The target was a bacterial four-helix bundle protein, possibly one domain of a larger chain. Its binding site was largely helical, bringing together residues near the N terminus, a central segment, and the C-terminal helix with its tail.

Target sequence: MKESLVYEKSFKFAMRIVNLYKYLCKQKNEYILSKQVLRSGTSIGANVKEALQSQSKKDFLSKINISLKEASEINYWLKLLVATNYIDNNISKDILNECNELNKILTSIVKTTKQNLNKVEN

Starting nanobody (VHH) sequence: QVQLQESGGGLVQPGGSLRLSCAASGFTSDDYEESWVRQAPGEGREWVSSIFSYGGLIFYAKSVKGRFTIARDNVKNTLYLLMDSLKSDDTAVYYCAKFENTDDTYTDSWGQGTQVTVSS

Predicted structure:
């Protein structure tokens, strides 16, 4: 089964987030911020998956915008966890880079989709 | 700047098939969306299908899903639209369009269009 690159990247990111959630629960006894991390970090890929089922440009844009919002939210939570010493900078660097990569890809998709909509009815 | 040239249009009976091609030349970005867009007489433009440079990110308008297939040949730099089970409502001029991002500069390029006519 062929999956889109953005879906594959978002699914791998979600796997990293699940492992981070387990680490925060088991090693840091952190149960509140970790749930926010889990929800937002796994929602990126879930909404990309929904967008792949879209049958209009407007619906596609709506779903990708949701993914972008979740990518921005998880970026905030990860930075907060670093700033409060729940996770090390060195450990978090790859996760933050993956999040930033997803953010860039989703942003570009949103902007090209908007340009397409501006040039085509509906 | 990229230049787009469509081909493959023609007259076909209902239930028939056609393959449209869109050859691209000139400078192109690695960050793009390519689309097929059609326009029937007296109508506005209707989006048909898109493919993004981010591998396998493909989607279709409801009116064509299951009948049309978008594909890309990266070696030939050519976009295709395989149209099966054609209906009279598919009659239109079909355009290819490419929406590119180069260092946060967003541009679009359009071909001249190719006529598809579905009639008995």
């Amino acid at each position: 089964m062929k999956e889109s690159l953005v879906y594959e990247k978002s699914f791998k990111f979600a796997m990293r987030i699940v492992n981070l959630y387990k680490y925060l629960c088991k090693q840091k006894n952190e149960y509140i911020l970790s749930k926010q991390v889990l929800r937002s970090g796994t929602s990126i890929g879930a909404n990309v998956k929904e967008a792949l089922q879209s049958q209009s440009k407007k619906d596609f844009l709506s779903k990708i915008n949701i993914s972008l919002k979740e990518a921005s939210e998880i970026n905030y939570w990860l930075k907060l966890l670093v700033a409060t010493n729940y996770i090390d900078n060195n450990i978090s660097k790859d996760i933050l880079n993956e999040c930033n990569e997803l953010n860039k890809i989703l942003t570009s998709i949103v902007k090209t989709t908007k340009q397409n909509l501006n040039k085509v009815e509906n | 700047q990229v230049q787009l040239q469509e081909s493959g249009g023609g007259l076909v009976q209902p239930g028939g098939s056609l393959r449209l091609s869109c050859a691209a030349s000139g400078f192109t970005s690695d960050d793009y969306e390519e689309s097929w867009v059609r326009q029937a007489p007296g109508e506005g433009r209707e989006w048909v299908s898109s493919i993004f440079s981010y591998g396998g990110l493909i989607f279709y308008a409801k009116s064509v899903k299951g009948r049309f297939t978008i594909a890309r040949d990266n070696v030939k730099n050519t976009l295709y639209l395989l149209m099966d089970s054609l209906k009279s409502d598919d009659t239109a001029v079909y355009y290819c369009a490419k929406f590119e991002n180069t260092d946060d500069t967003y541009t679009d390029s359009w071909g001249q269009g190719t006529q598809v006519t579905v009639s008995s």

All structures and effects on binding came from computational prediction, not laboratory measurement. Numbering is sequential along each chain rather than by an antibody scheme, and residues belong to the binder unless assigned to the target. Each design was built on and compared with the running best, initially the starting nanobody.

## Design 1: L57F/D108I

Following L57F/D108I, predicted binding to the target was greatly reduced. L57 in CDR2 had rested against target L52, F60 and I109, while D108 in CDR3 had formed a hydrogen bond with target Q115 and a salt bridge with target K119. The variant could not be placed reliably. Crowding by the larger ring, loss of the charge pair, or both may have been responsible.

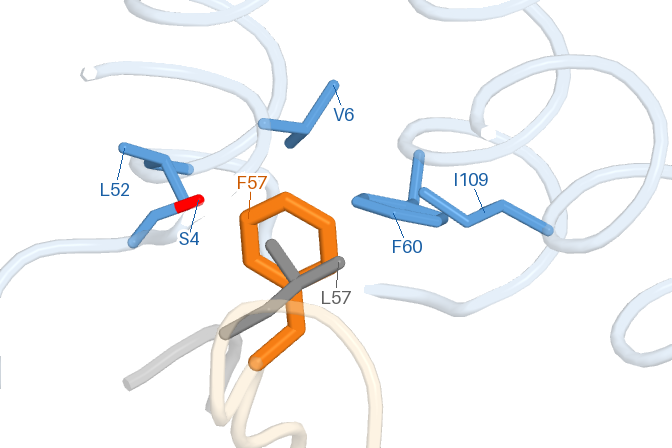
L57F is shown with target S4, V6, L52, F60 and I109 (old side chain gray, new side chain orange, target residues blue). Only one of the repeated predictions is pictured each time, with dashes for its possible hydrogen bonds; the description keeps to bonds found in a majority of the models.

## Design 2: E33T/F99L

E33T/F99L was computed to be highly unfavorable for binding. E33 in CDR1 had linked target K57 and N116 through a salt bridge and a hydrogen bond, and F99 in CDR3 had covered target Q115, N116 and K119. No dependable binding mode emerged. Threonine lacks glutamate's charge and reach, but its effect could not be separated from removal of the aromatic ring.

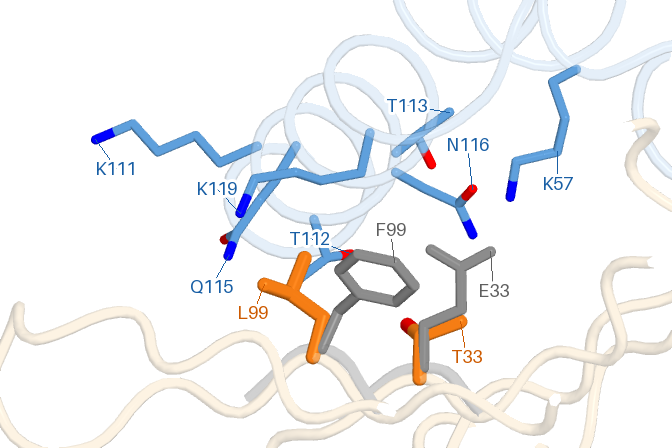
E33T/F99L is overlaid on the earlier design's pose, with target K57, K111, T112, T113, Q115, N116 and K119.

## Design 3: D31Y

With D31Y made, the binder was expected to bind the target far worse. D31 in CDR1 had hydrogen-bonded to target S108, whereas the variant had no well-defined position on the target. This site probably accommodated a short polar side chain much more readily than a bulky ring.

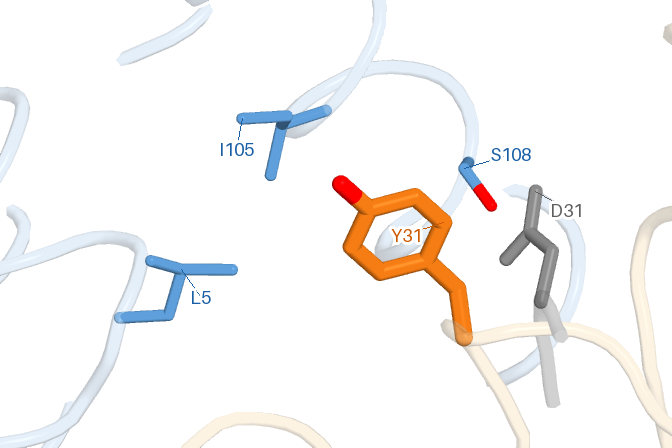
D31Y is shown with target L5, I105 and S108.

## Design 4: F52Y/F59V

The model indicated that F52Y/F59V strengthened the interface, and this design became the running best. In CDR2, Y52 preserved the ring's packing against target F60 and I109 and added hydrogen bonds to target K57 and T113. The smaller V59 still met target F60 but no longer reached target K57. A hydroxyl able to satisfy polar groups beside a hydrophobic patch was a plausible source of the gain, although neither substitution was tested alone.

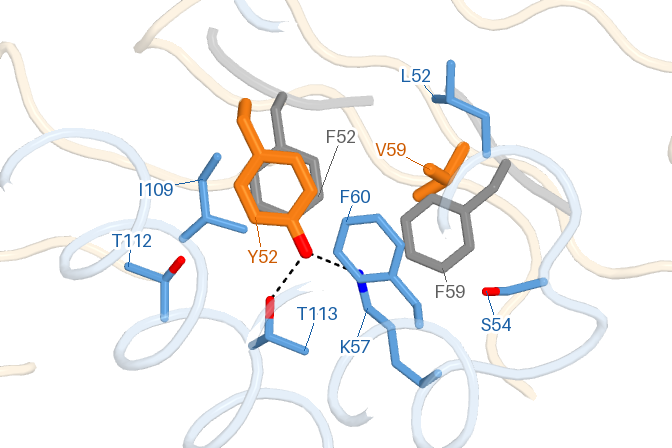
F52Y/F59V is shown with target L52, S54, K57, F60, I109, T112 and T113.

## Design 5: L57V

In the L57V variant, predicted binding was stronger than in the running best, and the substitution was carried forward. The shorter CDR2 side chain gave up target S4 and V6 while remaining against target L52 and F60. Elsewhere, E33 gained a hydrogen bond and packing with target T112, which Y106 ceased to contact. Reduced bulk may have let the binder settle more favorably.

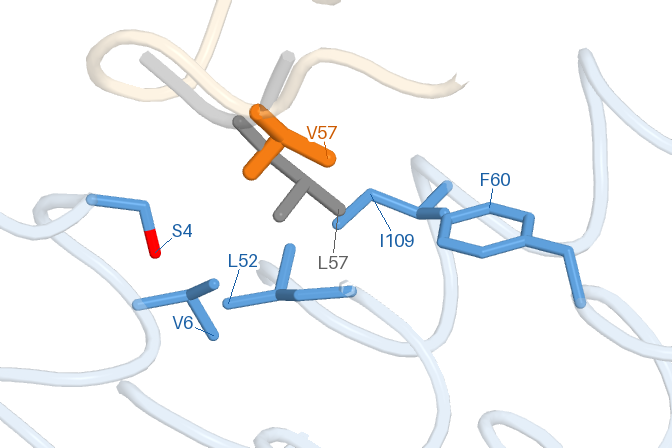
L57V is shown with target S4, V6, L52, F60 and I109.

## Design 6: S50D

Following S50D, modelled binding was sharply reduced. This CDR2 position exchanged its hydrogen bond to target K57 for a salt bridge, but E33 lost its hydrogen bond to target T112, and framework R45 and W47 left target V120. Because E33 already paired with that lysine, a second carboxylate may have cost more in repulsion and desolvation than it returned.

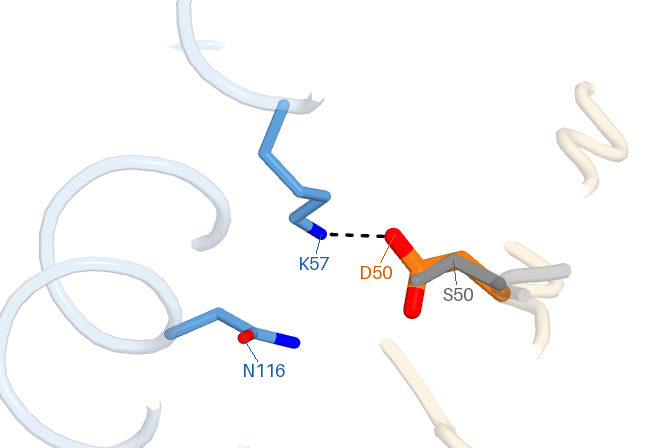
S50D is shown with target K57 and N116.

## Design 7: Y54F/F99Y

Y54F/F99Y was predicted to be unfavorable for binding. In CDR2, F54 retained target S108 but lost target I105. In CDR3, Y99 kept target N116 but lost target T112 and Q115, and E33 no longer hydrogen-bonded to target T112 or T113. Removing one hydroxyl and adding another apparently loosened the fit along the C-terminal helix, with the share of each unresolved.

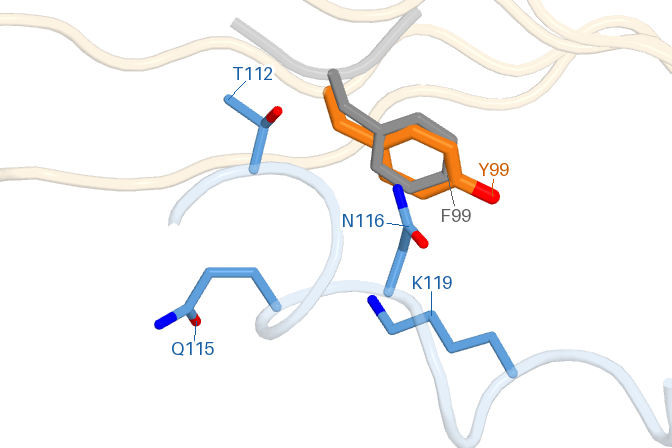
F99Y is shown with target T112, Q115, N116 and K119.

## Design 8: E33W/Y54Q

With E33W/Y54Q made, the binder was expected to bind far worse. E33 had engaged target K57, T112, N116 and the T113 backbone, while Y54 had lain against target I105 and S108. The variant yielded no trustworthy complex. Tryptophan seemed unlikely to sustain the glutamate's polar network, consistent with design 2, although both designs carried a second substitution.

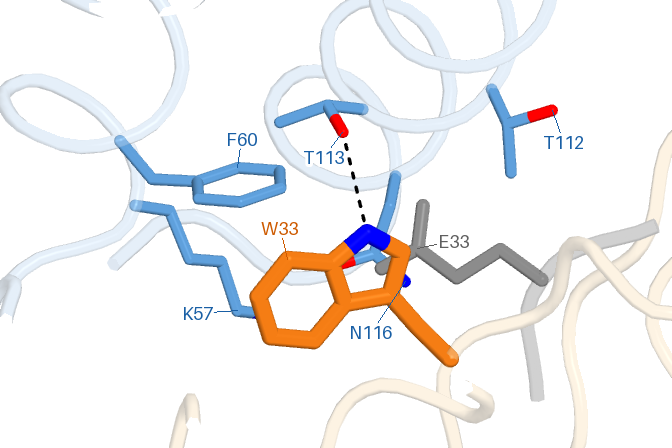
E33W is shown with target K57, F60, T112, T113 and N116.

## Design 9: N101E/Y106T

According to the model, N101E/Y106T left the interface about as strong as before, and the pair was not retained. In CDR3, E101 formed a salt bridge with target K111 in place of a hydrogen bond to the target S108 backbone. T106 contacted target T112 and Q115 instead of K111 and Q115. D108 gained a hydrogen bond to target Q115 and D31 lost its bond to target S108, so gains and losses may have cancelled.

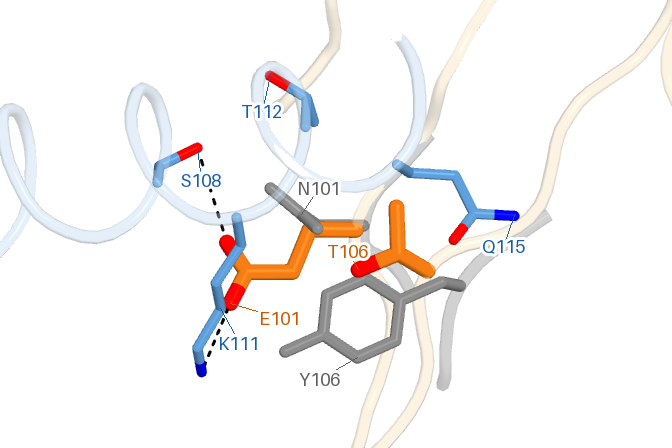
N101E/Y106T is shown with target S108, K111, T112 and Q115.

## Design 10: G56Q/N101D

In the G56Q/N101D variant, computed binding was weaker than in the running best. Position 56 in CDR2 only grazed target S4, before and after. D101 paired with target K111, but the hydrogen bonds from positions 101 and 31 to target S108 disappeared, as did W47's contacts with the target's tail. A new salt bridge again came without a net gain, though replacing the flexible glycine may also have mattered.

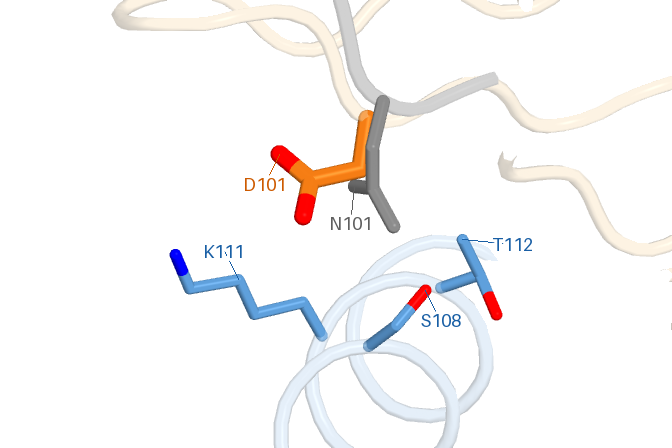
N101D is shown with target S108, K111 and T112.

## Design 11: S35D/I58Y

Following S35D/I58Y, predicted binding was reduced. Position 35 in CDR1 traded its hydrogen bond to target N116 for a salt bridge with target K57 and contact with target V120. In CDR2, I58 had brushed target L52, and Y58 made no lasting contact. E33 lost hydrogen bonds to target T112 and T113, suggesting interference from an extra acid as in design 6, although I58Y could also have contributed.

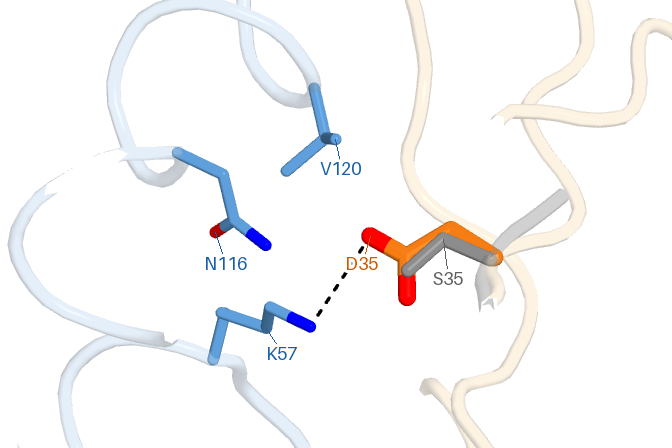
S35D is shown with target K57, N116 and V120.

## Design 12: I58T

I58T was computed to be unfavorable for binding. The marginal contact with target L52 vanished, and R45 and W47 lost contacts with target V120, E121 and N122. The position's own contacts did not explain the result; isoleucine may have helped support the shape of CDR2.

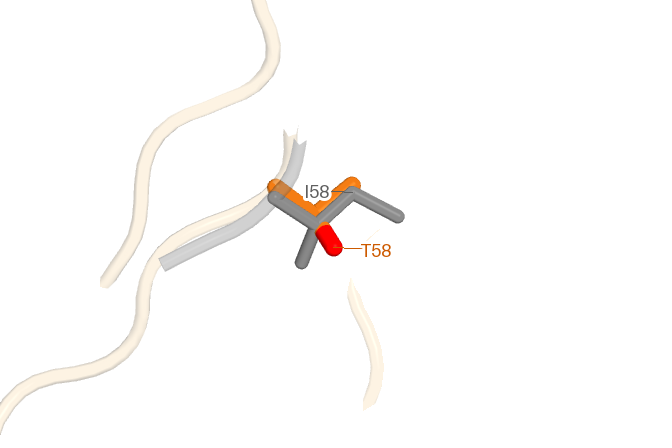
I58T is shown, with no target residue near enough to be drawn.

## Design 13: Y54L/Y106Q

With Y54L/Y106Q made, the binder was expected to bind better, and this design became the running best. L54 only skimmed target I105, S108 and I109. Where Y106 had simply packed against target K111 and Q115, Q106 hydrogen-bonded to the backbone of the former and to the latter. The T107 backbone also gained a hydrogen bond to target Q115. Better polar pairing along the helix offered a likely explanation, but the two substitutions were not separated.

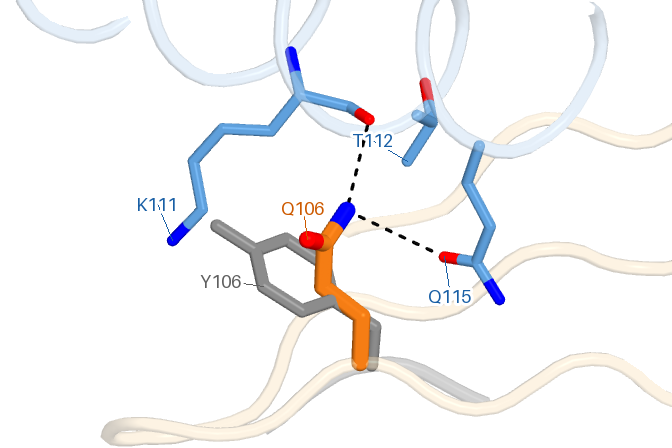
Y106Q is shown with target K111, T112 and Q115.

## Design 14: D31Y/S35H

The model indicated that D31Y/S35H greatly weakened the interface. Both CDR1 positions lost their hydrogen bonds, to target S108 and N116 respectively. Y31 found no stable partner, H35 leaned on target V120, and E33 lost its salt bridge with target K57. Since D31Y had been very damaging alone, the cost of histidine remained uncertain.

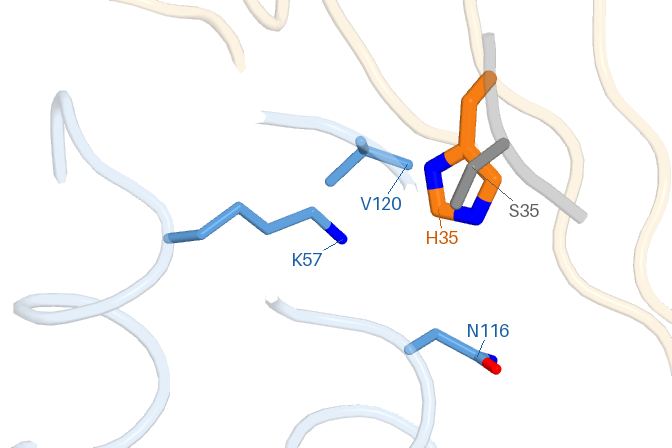
S35H is shown with target K57, N116 and V120.

## Design 15: S50R/N101L

In the S50R/N101L variant, predicted binding was much weaker than in the running best. R50 placed a positive charge beside target K57, where serine had made a hydrogen bond. L101 touched target K111 and T112 but lacked the hydrogen bond to the target S108 backbone, and E33 lost contacts with target T112 and T113. Taken with design 6, this suggested that position 50 suited a small neutral residue, although N101L may have added to the loss.

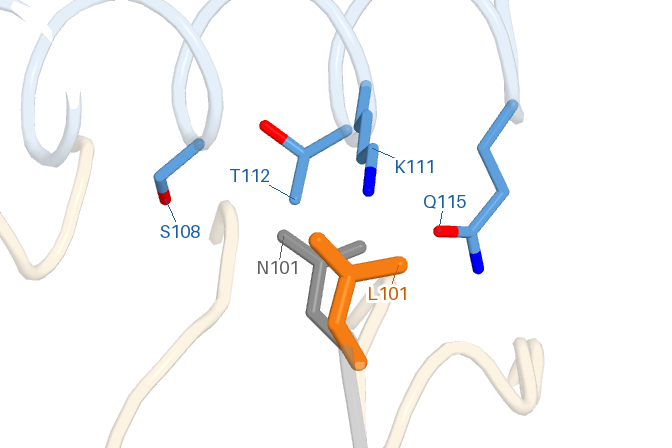
N101L is shown with target S108, K111, T112 and Q115.

## Design 16: G56N

Following G56N, modelled binding was essentially unaltered, and the substitution was not kept. Glycine had made only glancing contact with target S4 and L5, whereas asparagine packed against target L5. F99 and D108 lost packing with target K119 while framework W110 gained it, suggesting a redistribution of contacts without net benefit.

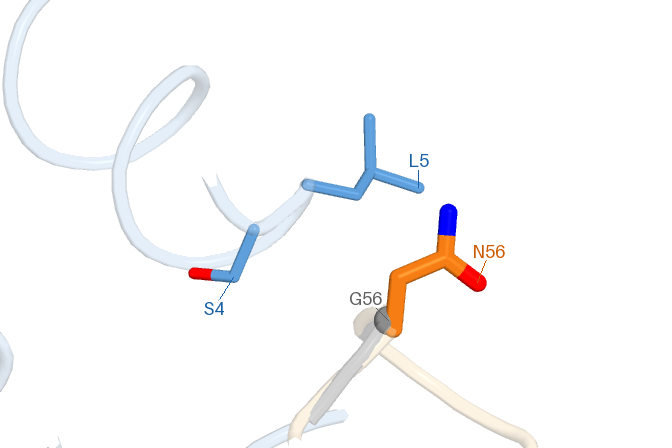
G56N is shown with target S4 and L5.

## Final design and target preferences

Design 13 was the best overall. It carried F52Y/Y54L/L57V/F59V/Y106Q and was predicted, with a confidently modelled interface, to bind far better than the starting nanobody.

Final sequence: QVQLQESGGGLVQPGGSLRLSCAASGFTSDDYEESWVRQAPGEGREWVSSIYSLGGVIVYAKSVKGRFTIARDNVKNTLYLLMDSLKSDDTAVYYCAKFENTDDTQTDSWGQGTQVTVSS

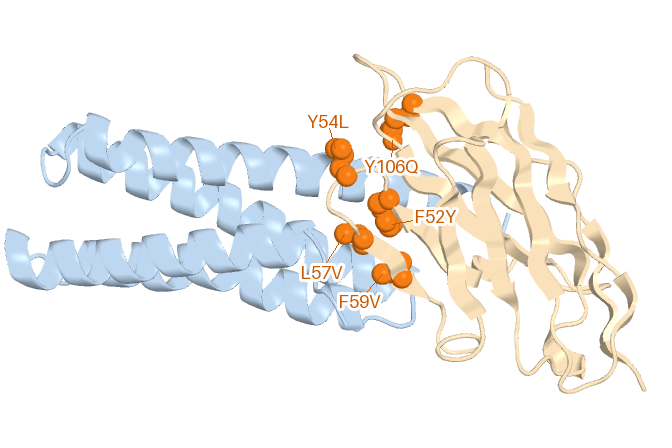
The final complex is shown with the target pale blue, the binder pale orange, and side chains differing from the start as orange spheres.

The predictions favored a polar network around target K57 and the C-terminal helix: glutamate at binder position 33, small neutral hydrogen-bonding residues at 35 and 50, and tyrosine at 52, which both packed and hydrogen-bonded. Against target F60, they favored compact hydrophobic residues, with valine tested alone at 57 and only in combination at 59.

Along the helix, the preferred design used D31 and N101 at target S108, glutamine at 106 for target K111 and Q115, phenylalanine at 99 for packing, and D108 opposite target K119. Framework residues and backbone hydrogen bonds from G55 to target L5 and V6 completed the interface.

The predictions disfavored tyrosine at 31, aspartate at 50 and threonine at 58. Paired substitutions also argued, less conclusively, against replacing E33, S35, F99 or D108, enlarging residue 57, or placing arginine at 50. Overall, they favored close fit and neutral hydrogen bonds over additional charges near the target's lysines.